Target, bacterial ribose-5-phosphate isomerase B: MKIAIGSDHGGYSLKEMIKEHLQSQGHELLDVGTHSLDSVDFPDYSAQVCQKLDVQEAELGILICGTGIGMSIAANKHKGIRAALVHDVYSAKMTRAHNNSNVLCMGARVIGDELAKMIVDTWLSTDFEGGRHQRRLDKLEGESC
Starting binder: HSVLEQILDHLDEVVRELGLSARAQRLMRRAVREAYREARGDTDMFVLLLRRKFARVGGVSDNDAHEAYKRVGRAGVILMEEDARRRQ

The two are predicted to dock like this:
Amino acid sequence: MKIAIGSDHGGYSLKEMIKEHLQSQGHELLDVGTHSLDSVDFPDYSAQVCQKLDVQEAELGILICGTGIGMSIAANKHKGIRAALVHDVYSAKMTRAHNNSNVLCMGARVIGDELAKMIVDTWLSTDFEGGRHQRRLDKLEGESC
Amino acid sequence: HSVLEQILDHLDEVVRELGLSARAQRLMRRAVREAYREARGDTDMFVLLLRRKFARVGGVSDNDAHEAYKRVGRAGVILMEEDARRRQ
Repeated sequence: MKIAIGSDHGGYSLKEMIKEHLQSQGHELLDVGTHSLDSVDFPDYSAQVCQKLDVQEAELGILICGTGIGMSIAANKHKGIRAALVHDVYSAKMTRAHNNSNVLCMGARVIGDELAKMIVDTWLSTDFEGGRHQRRLDKLEGESC
Repeated sequence: HSVLEQILDHLDEVVRELGLSARAQRLMRRAVREAYREARGDTDMFVLLLRRKFARVGGVSDNDAHEAYKRVGRAGVILMEEDARRRQ
């Protein structure tokens, strides 16, 4: 699967670990940065991940910062993006199954490496259930095309 | 045809499918040429510039501008990346 991944400097180390984890599973990672620990502005990386989804270079996106909150806010301002801030495995499952999230946001200062891997694995492996959940998404998005 | 001309051909099809005016077509063709030139072969920059420029085209709804951006942007990424590979 093609997955876009991005972080600010606060999420850099976790992003590199998640990228390696998913690559070992055979996924193709489109890493938009950041590429070092130097201070950067998180909205730039959020926008780049969302653009990869817009033009179908990636199917899903992952955004990491210190808390995940800034990435979630920035991504949800982008038309057609449903970003979920997730710090537990149950929420990872339900945001896919019920909300059809297409961007996952996590905080590197909030969760450890092993929980983050479990969250990502659960999020990627859970299918959207459709049905009444699709009808609710249509209301949320105003049937935008 | 050139990469730019192929992208413009895709735009013309999108304009027809969305029912956009001849004026919108002229403005969007200009926006594509500008974005392509300014991006200097960087596909990510092309997509970013295309999104910004299409959002400013008068007489086009936000939904139509966004849909056009996605379709033309995808065509641009495919065509520009294929061209880069041929030159390696």

Everything here is computed: the structures come from a prediction model, and a score on its predicted interface, not a laboratory assay, decides how each mutant is judged.

## K70→V/R74→E

The first mutant changes two residues on the binder's helix 4. In the incumbent, here the starting design, K70 lies against the target's D54. R74 rests on V55 and Q56 in the target, and its side chain hydrogen-bonds to the backbone of V55.

The model says K70→V/R74→E would weaken the interface with the target by a wide margin. It cannot place the mutant reliably, so no new contacts can be read. A likely factor is charge: one substitution removes a positive charge near acidic D54, and the other puts a negative charge in the same region. The two are not separated here. The incumbent stays.

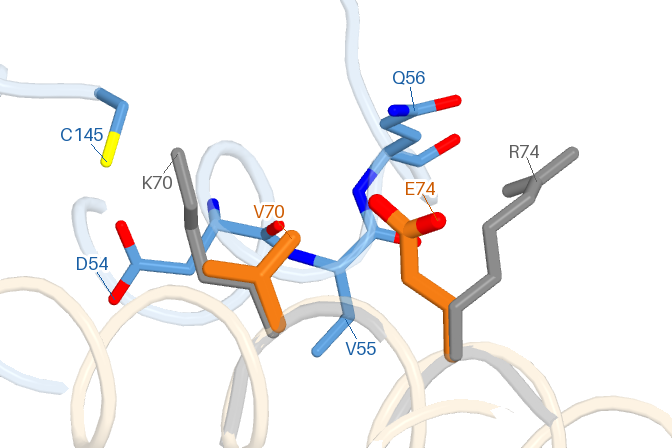
K70→V and R74→E laid onto the incumbent's pose, near target residues D54, V55, Q56 and C145; old side chains are gray, new ones orange and target residues blue. Dashes in these pictures mark polar contacts in a single prediction; some don't hold up in repeat predictions, and the text doesn't count them.

## D44→E

D44 sits on the binder's helix 3. It forms a salt bridge with the target's K52, though it also lies near E57, which carries the same negative charge as D44.

Upon D44→E, the complex with the target is predicted to form far less readily. The mutant's placement is too uncertain to show what E44 touches. Since glutamate keeps the negative charge, the likely problem is its longer side chain, which may not suit a site shared by K52 and E57. The incumbent stays.

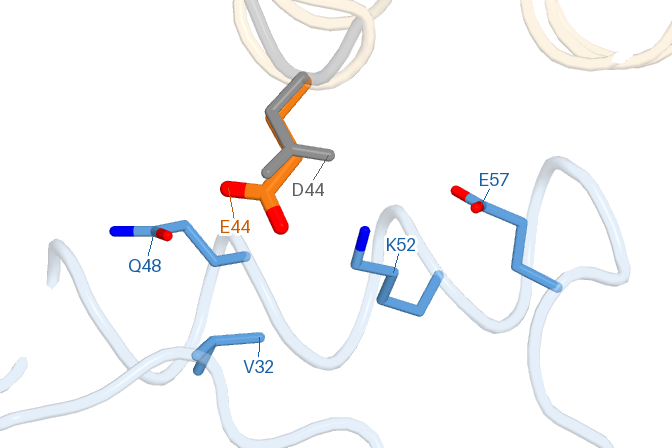
D44→E laid onto the incumbent's pose, with target residues V32, Q48, K52 and E57.

## Y69→N

Y69, on helix 4, lies against the target's D54 and also hydrogen-bonds to it. Asparagine is polar too, but smaller and without an aromatic ring.

The predicted effect of Y69→N on binding is strongly negative. The model settles on no dependable arrangement for this mutant, so the fate of the D54 contact is unknown. The likely loss is tyrosine's broad ring, which asparagine cannot replace even though it can still hydrogen-bond. The incumbent stays.

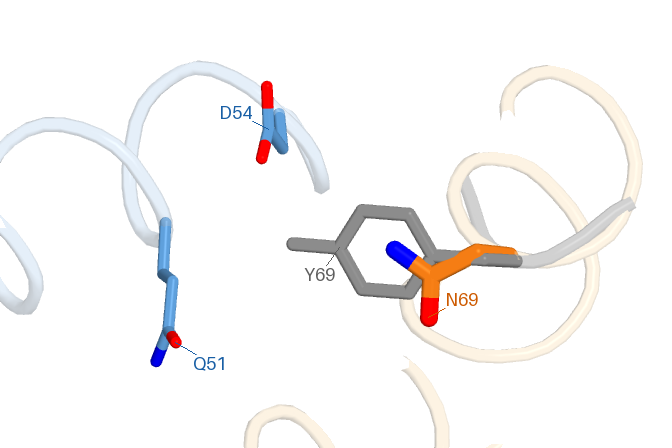
Y69→N laid onto the incumbent's pose, with target residues Q51 and D54.

## N63→Y/V77→H

Both residues belong to helix 4. N63 hydrogen-bonds to the target's K79, while V77 rests against E57. Each substitution brings in a larger, aromatic side chain.

Predicted outcome for N63→Y/V77→H: a large loss of affinity. Neither new residue has a trustworthy position against the target. Added bulk at one or both sites may be the cause, but the pair was tried together and the blame cannot be divided. The incumbent stays.

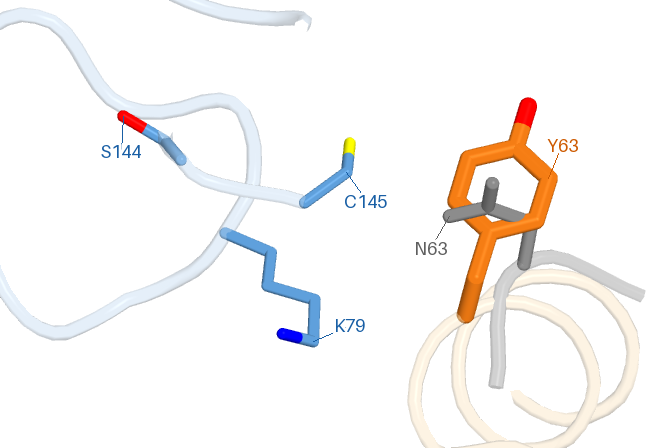
N63→Y, with target residues K79, S144 and C145.

## G73→M

G73 is on helix 4, between residues that meet the target. With no side chain of its own, it only grazes V55. Methionine adds a long, flexible, nonpolar one.

In the prediction, G73→M appears highly detrimental to binding. The model gives no reliable view of where M73 would go. The simplest inference is size: where the incumbent has only a hydrogen atom close to the target, there may be no space for a side chain. The incumbent stays.

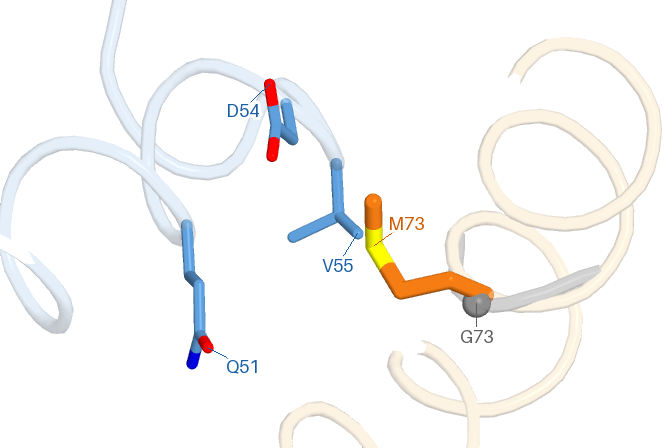
G73→M laid onto the incumbent's pose, with target residues Q51, D54 and V55.

## L48→M/E81→Y

L48, on helix 3, rests against the target's Q51. E81, on helix 4, lies near E57, so two negative charges face each other across the interface.

If L48→M/E81→Y is tested, it is predicted to come out ahead of the incumbent. M48 now makes only slight contact with Q51, and Y81 has no lasting contact with the target. The gain therefore does not come from new contacts at these positions. Relief of the repulsion between E81 and E57 is a plausible reason, though the two substitutions are not separated. Both are carried forward in the new incumbent.

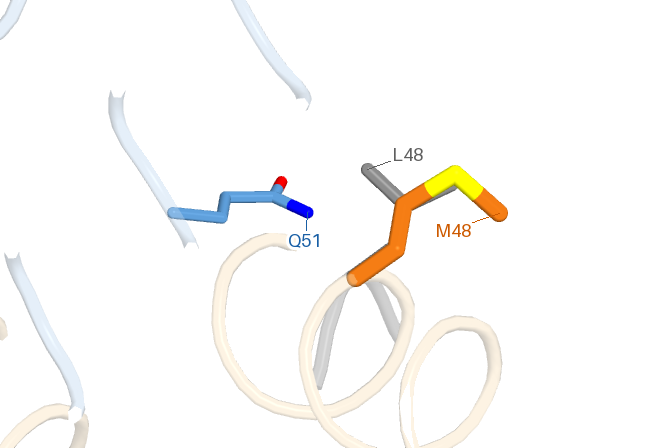
L48→M, with target residue Q51.

## D44→W/M48→Y

This mutant returns to helix 3. In the incumbent, D44 still pairs with the target's K52 and lies near E57, while M48 just reaches Q51. Both substitutions introduce large aromatic residues.

The model says D44→W/M48→Y would greatly weaken the interface with the target. W44 rests against Q48, and Y48 touches Q51 no more than M48 did. The likely cost is the salt bridge to K52, which uncharged tryptophan cannot form, but Y48 may contribute too. The incumbent stays.

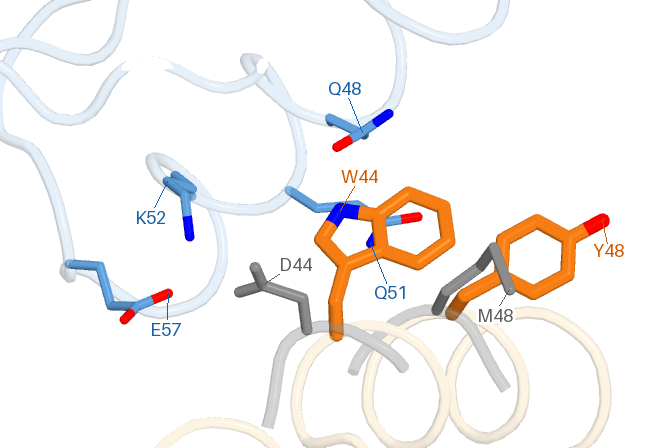
D44→W and M48→Y, with target residues Q48, Q51, K52 and E57.

## Y81→K

Position 81 on helix 4 is changed again, this time alone. Y81 has no lasting contact with the target, although E57 is nearby. Lysine brings a positive charge.

Upon Y81→K, the complex with the target is predicted to form more readily. K81 makes a salt bridge with E57. Elsewhere, R74 loses its hydrogen bond to the backbone of V55, so the gain comes despite that change. Opposite charges meeting at E57 are the likely reason. K81 joins M48 in the new incumbent.

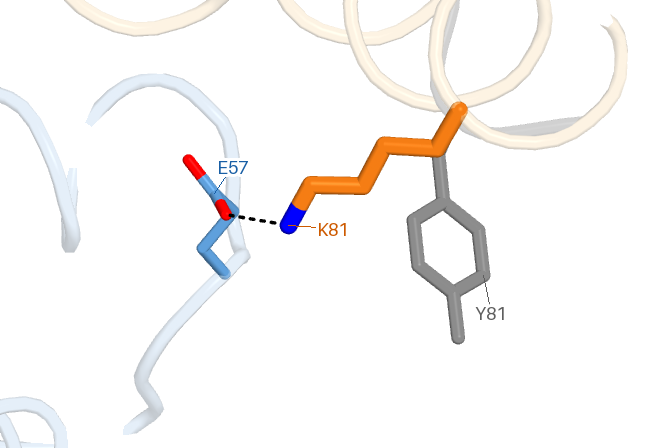
Y81→K, with target residue E57.

## D44→Y

D44 is now replaced on its own. It holds the salt bridge with the target's K52 and lies near E57. Tyrosine offers an aromatic ring and a hydroxyl group, but no negative charge at neutral pH.

The predicted effect of D44→Y on binding is negative. Y44 rests against Q48 and Q51, and its backbone hydrogen-bonds to Q51. Meanwhile, R51 no longer lies against H78. The new contacts evidently do not make up for what is lost, most likely the charge pairing with K52. The incumbent stays.

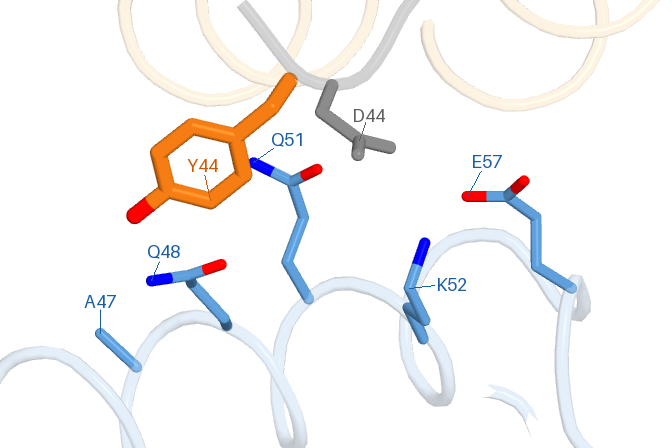
D44→Y, with target residues A47, Q48, Q51, K52 and E57.

## G73→R

G73 is tried again, this time with a long, positively charged residue. The glycine still only skims the target's V55, with acidic D54 in the same region.

Predicted outcome for G73→R: a large loss of affinity. The model cannot say with confidence where R73 would sit. A positive charge might seem attractive near D54, but it brings no predicted benefit. As with methionine at this position, the likely obstacle is the size of the side chain. The incumbent stays.

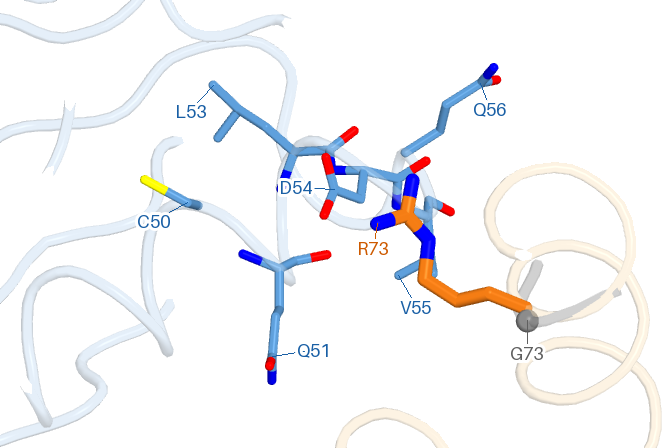
G73→R laid onto the incumbent's pose, with target residues C50, Q51, L53, D54, V55 and Q56.

## K70→L/K81→N

Both substitutions remove a positive charge from helix 4. K70 lies against the target's D54, and K81 forms the salt bridge with E57.

In the prediction, K70→L/K81→N appears highly detrimental to binding. L70 still rests against D54, but N81 only grazes E57. R74's side chain gains a hydrogen bond to the backbone of D54 and loses the one to Q56. V77 now meets V55, while H66 loses its hydrogen bond to the backbone of K79. Losing positive charge opposite two acidic residues is a likely cause, with the shares unresolved. The incumbent stays.

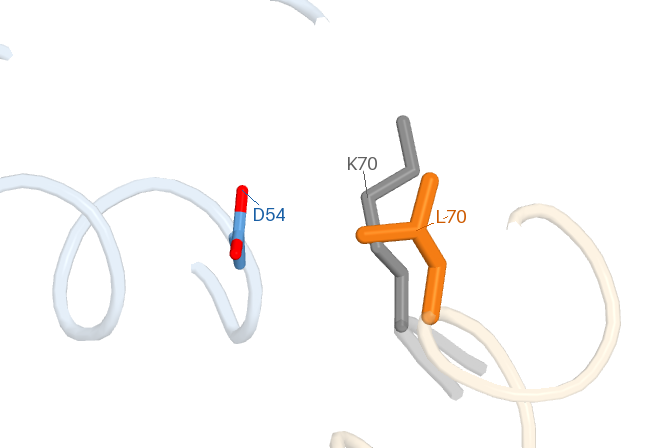
K70→L, with target residue D54.

## Y69→K

Y69 both rests against the target's D54 and hydrogen-bonds to it. Lysine exchanges the aromatic ring for a flexible chain with a positive charge, which could in principle attract D54.

If Y69→K is tested, it is predicted to come out far behind the incumbent. No reliable contacts can be read for K69. The likely inference is that charge attraction alone does not replace the tyrosine ring, which asparagine also lacked. The incumbent stays.

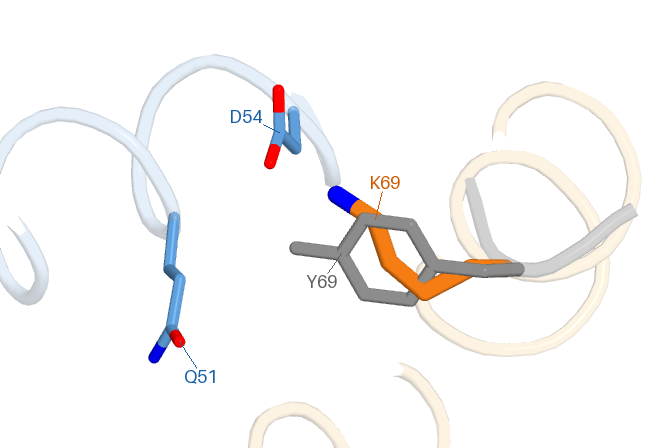
Y69→K laid onto the incumbent's pose, with target residues Q51 and D54.

## R51→K/Y69→I

R51, on helix 3, rests against the target's H78 and hydrogen-bonds to it. Y69, on helix 4, makes its usual two contacts with D54.

The model says R51→K/Y69→I would greatly weaken the interface with the target. K51 leaves H78 and forms a salt bridge with D54, while I69 only brushes V55. R74's side chain gains hydrogen bonds to the backbones of V55 and Q56 but loses its bond to the side chain of Q56. The backbone of D44 gains one to Q51, and H66 loses its bond to the backbone of K79. Isoleucine has neither ring nor hydroxyl, a likely part of the loss, though R51→K may share it. The incumbent stays.

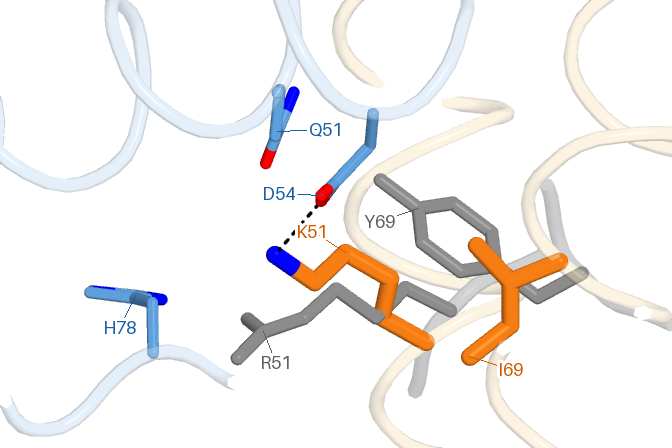
R51→K and Y69→I, with target residues Q51, D54 and H78.

## Y69→W/R74→T

Tryptophan keeps an aromatic side chain at position 69 but is larger and lacks tyrosine's hydroxyl. Y69 meets the target's D54. R74 rests against V55 and Q56 and hydrogen-bonds to Q56; threonine is shorter and uncharged.

Upon Y69→W/R74→T, the complex with the target is predicted to form far less readily. The mutant's position is too uncertain for its contacts to be described. Threonine's shorter reach is one plausible cause and tryptophan's different size and polarity another; this mutant cannot distinguish them. The incumbent stays.

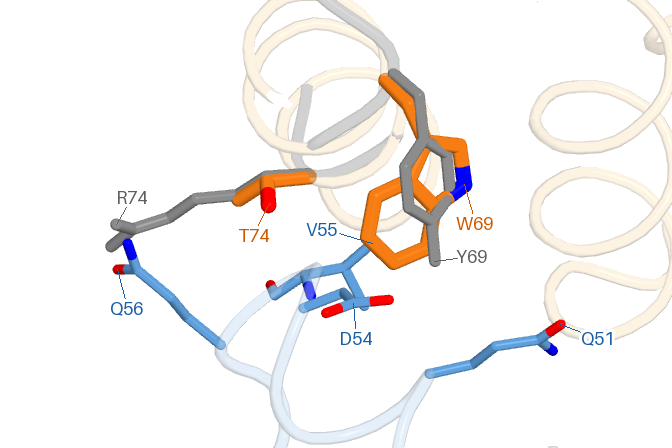
Y69→W and R74→T laid onto the incumbent's pose, with target residues Q51, D54, V55 and Q56.

## M48→S

M48, on helix 3, makes only slight contact with the target's Q51. Serine is much smaller and more polar.

The predicted effect of M48→S on binding is neutral. S48 touches Q51 as lightly as M48 did. With so little contact to lose, the size and polarity of this side chain probably matter little. The incumbent stays, with M48 in place.

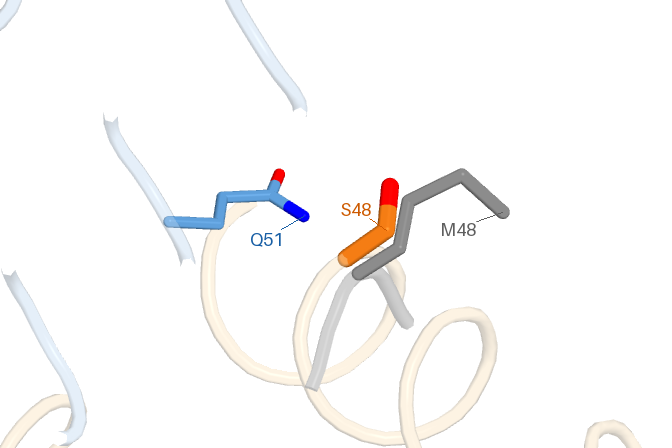
M48→S, with target residue Q51.

## V47→S/H66→Q

V47, on helix 3, nestles against the target's Q51 and V55. H66, on helix 4, lies against K79, and its side chain hydrogen-bonds to that residue's backbone.

Predicted outcome for V47→S/H66→Q: a large loss of affinity. The model finds no dependable position for either new residue. Serine offers less nonpolar surface to V55, and glutamine lacks histidine's ring, so either change could plausibly hurt. The incumbent stays.

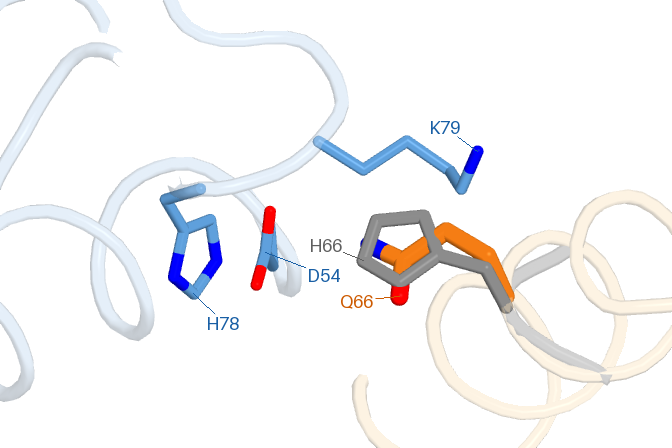
H66→Q laid onto the incumbent's pose, with target residues D54, H78 and K79.

## R74→L

R74 is now changed alone. It rests against the target's V55 and Q56 and hydrogen-bonds to Q56. Leucine is nonpolar, which might seem suited to V55.

In the prediction, R74→L appears highly detrimental to binding. L74 only skims V55 and Q56, and the hydrogen bond is gone. Leucine's shorter, uncharged side chain probably cannot do arginine's work here. The incumbent stays.

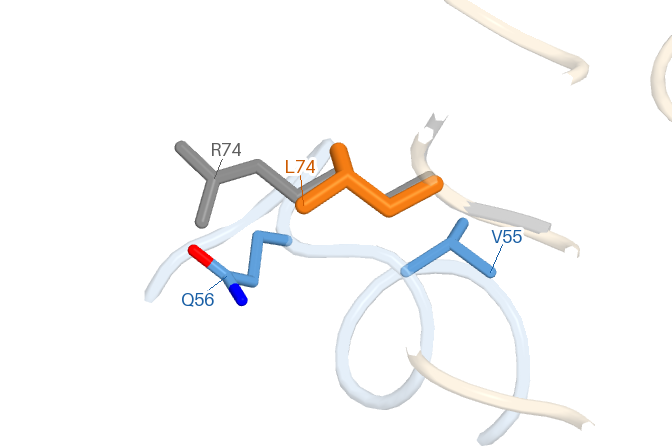
R74→L, with target residues V55 and Q56.

## The best design

The best design overall carries M48 and K81, and its affinity is predicted to be far better than that of the starting design.

Final design: HSVLEQILDHLDEVVRELGLSARAQRLMRRAVREAYREARGDTDMFVMLLRRKFARVGGVSDNDAHEAYKRVGRAGVILMKEDARRRQ

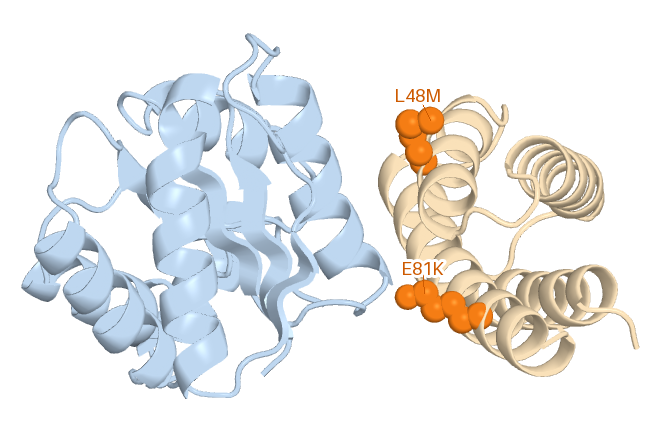
The whole final complex, with the target pale blue, the binder pale orange and the side chains that differ from the start shown as orange spheres.

## What this target wants from a binder

The predictions favor a binder whose charges complement the target's. Opposite E57, position 81 does best with lysine. Opposite K52, position 44 favors aspartate: tyrosine loses the salt bridge, and even glutamate, with the same charge, fares badly.

Facing D54, position 69 favors tyrosine, with its ring and hydroxyl. Asparagine and lysine each fail there alone; isoleucine and tryptophan fail only in company, so their evidence is weaker. Position 74 favors a long, polar arginine against V55 and Q56, since leucine alone is a poor substitute. Position 73 should stay glycine, as both larger residues tried there are predicted to be costly.

Other positions call for more caution. K70 near D54, R51 at H78, N63 and H66 at K79, and V47 and V77 along the helix and loop they meet were changed only alongside other residues. Keeping them is sensible, but their individual importance is unproven. Position 48 appears tolerant of methionine or serine, which makes it a reasonable place to vary.

What to avoid is negative charge facing E57, loss of the charge pairing with K52, and bulk at position 73.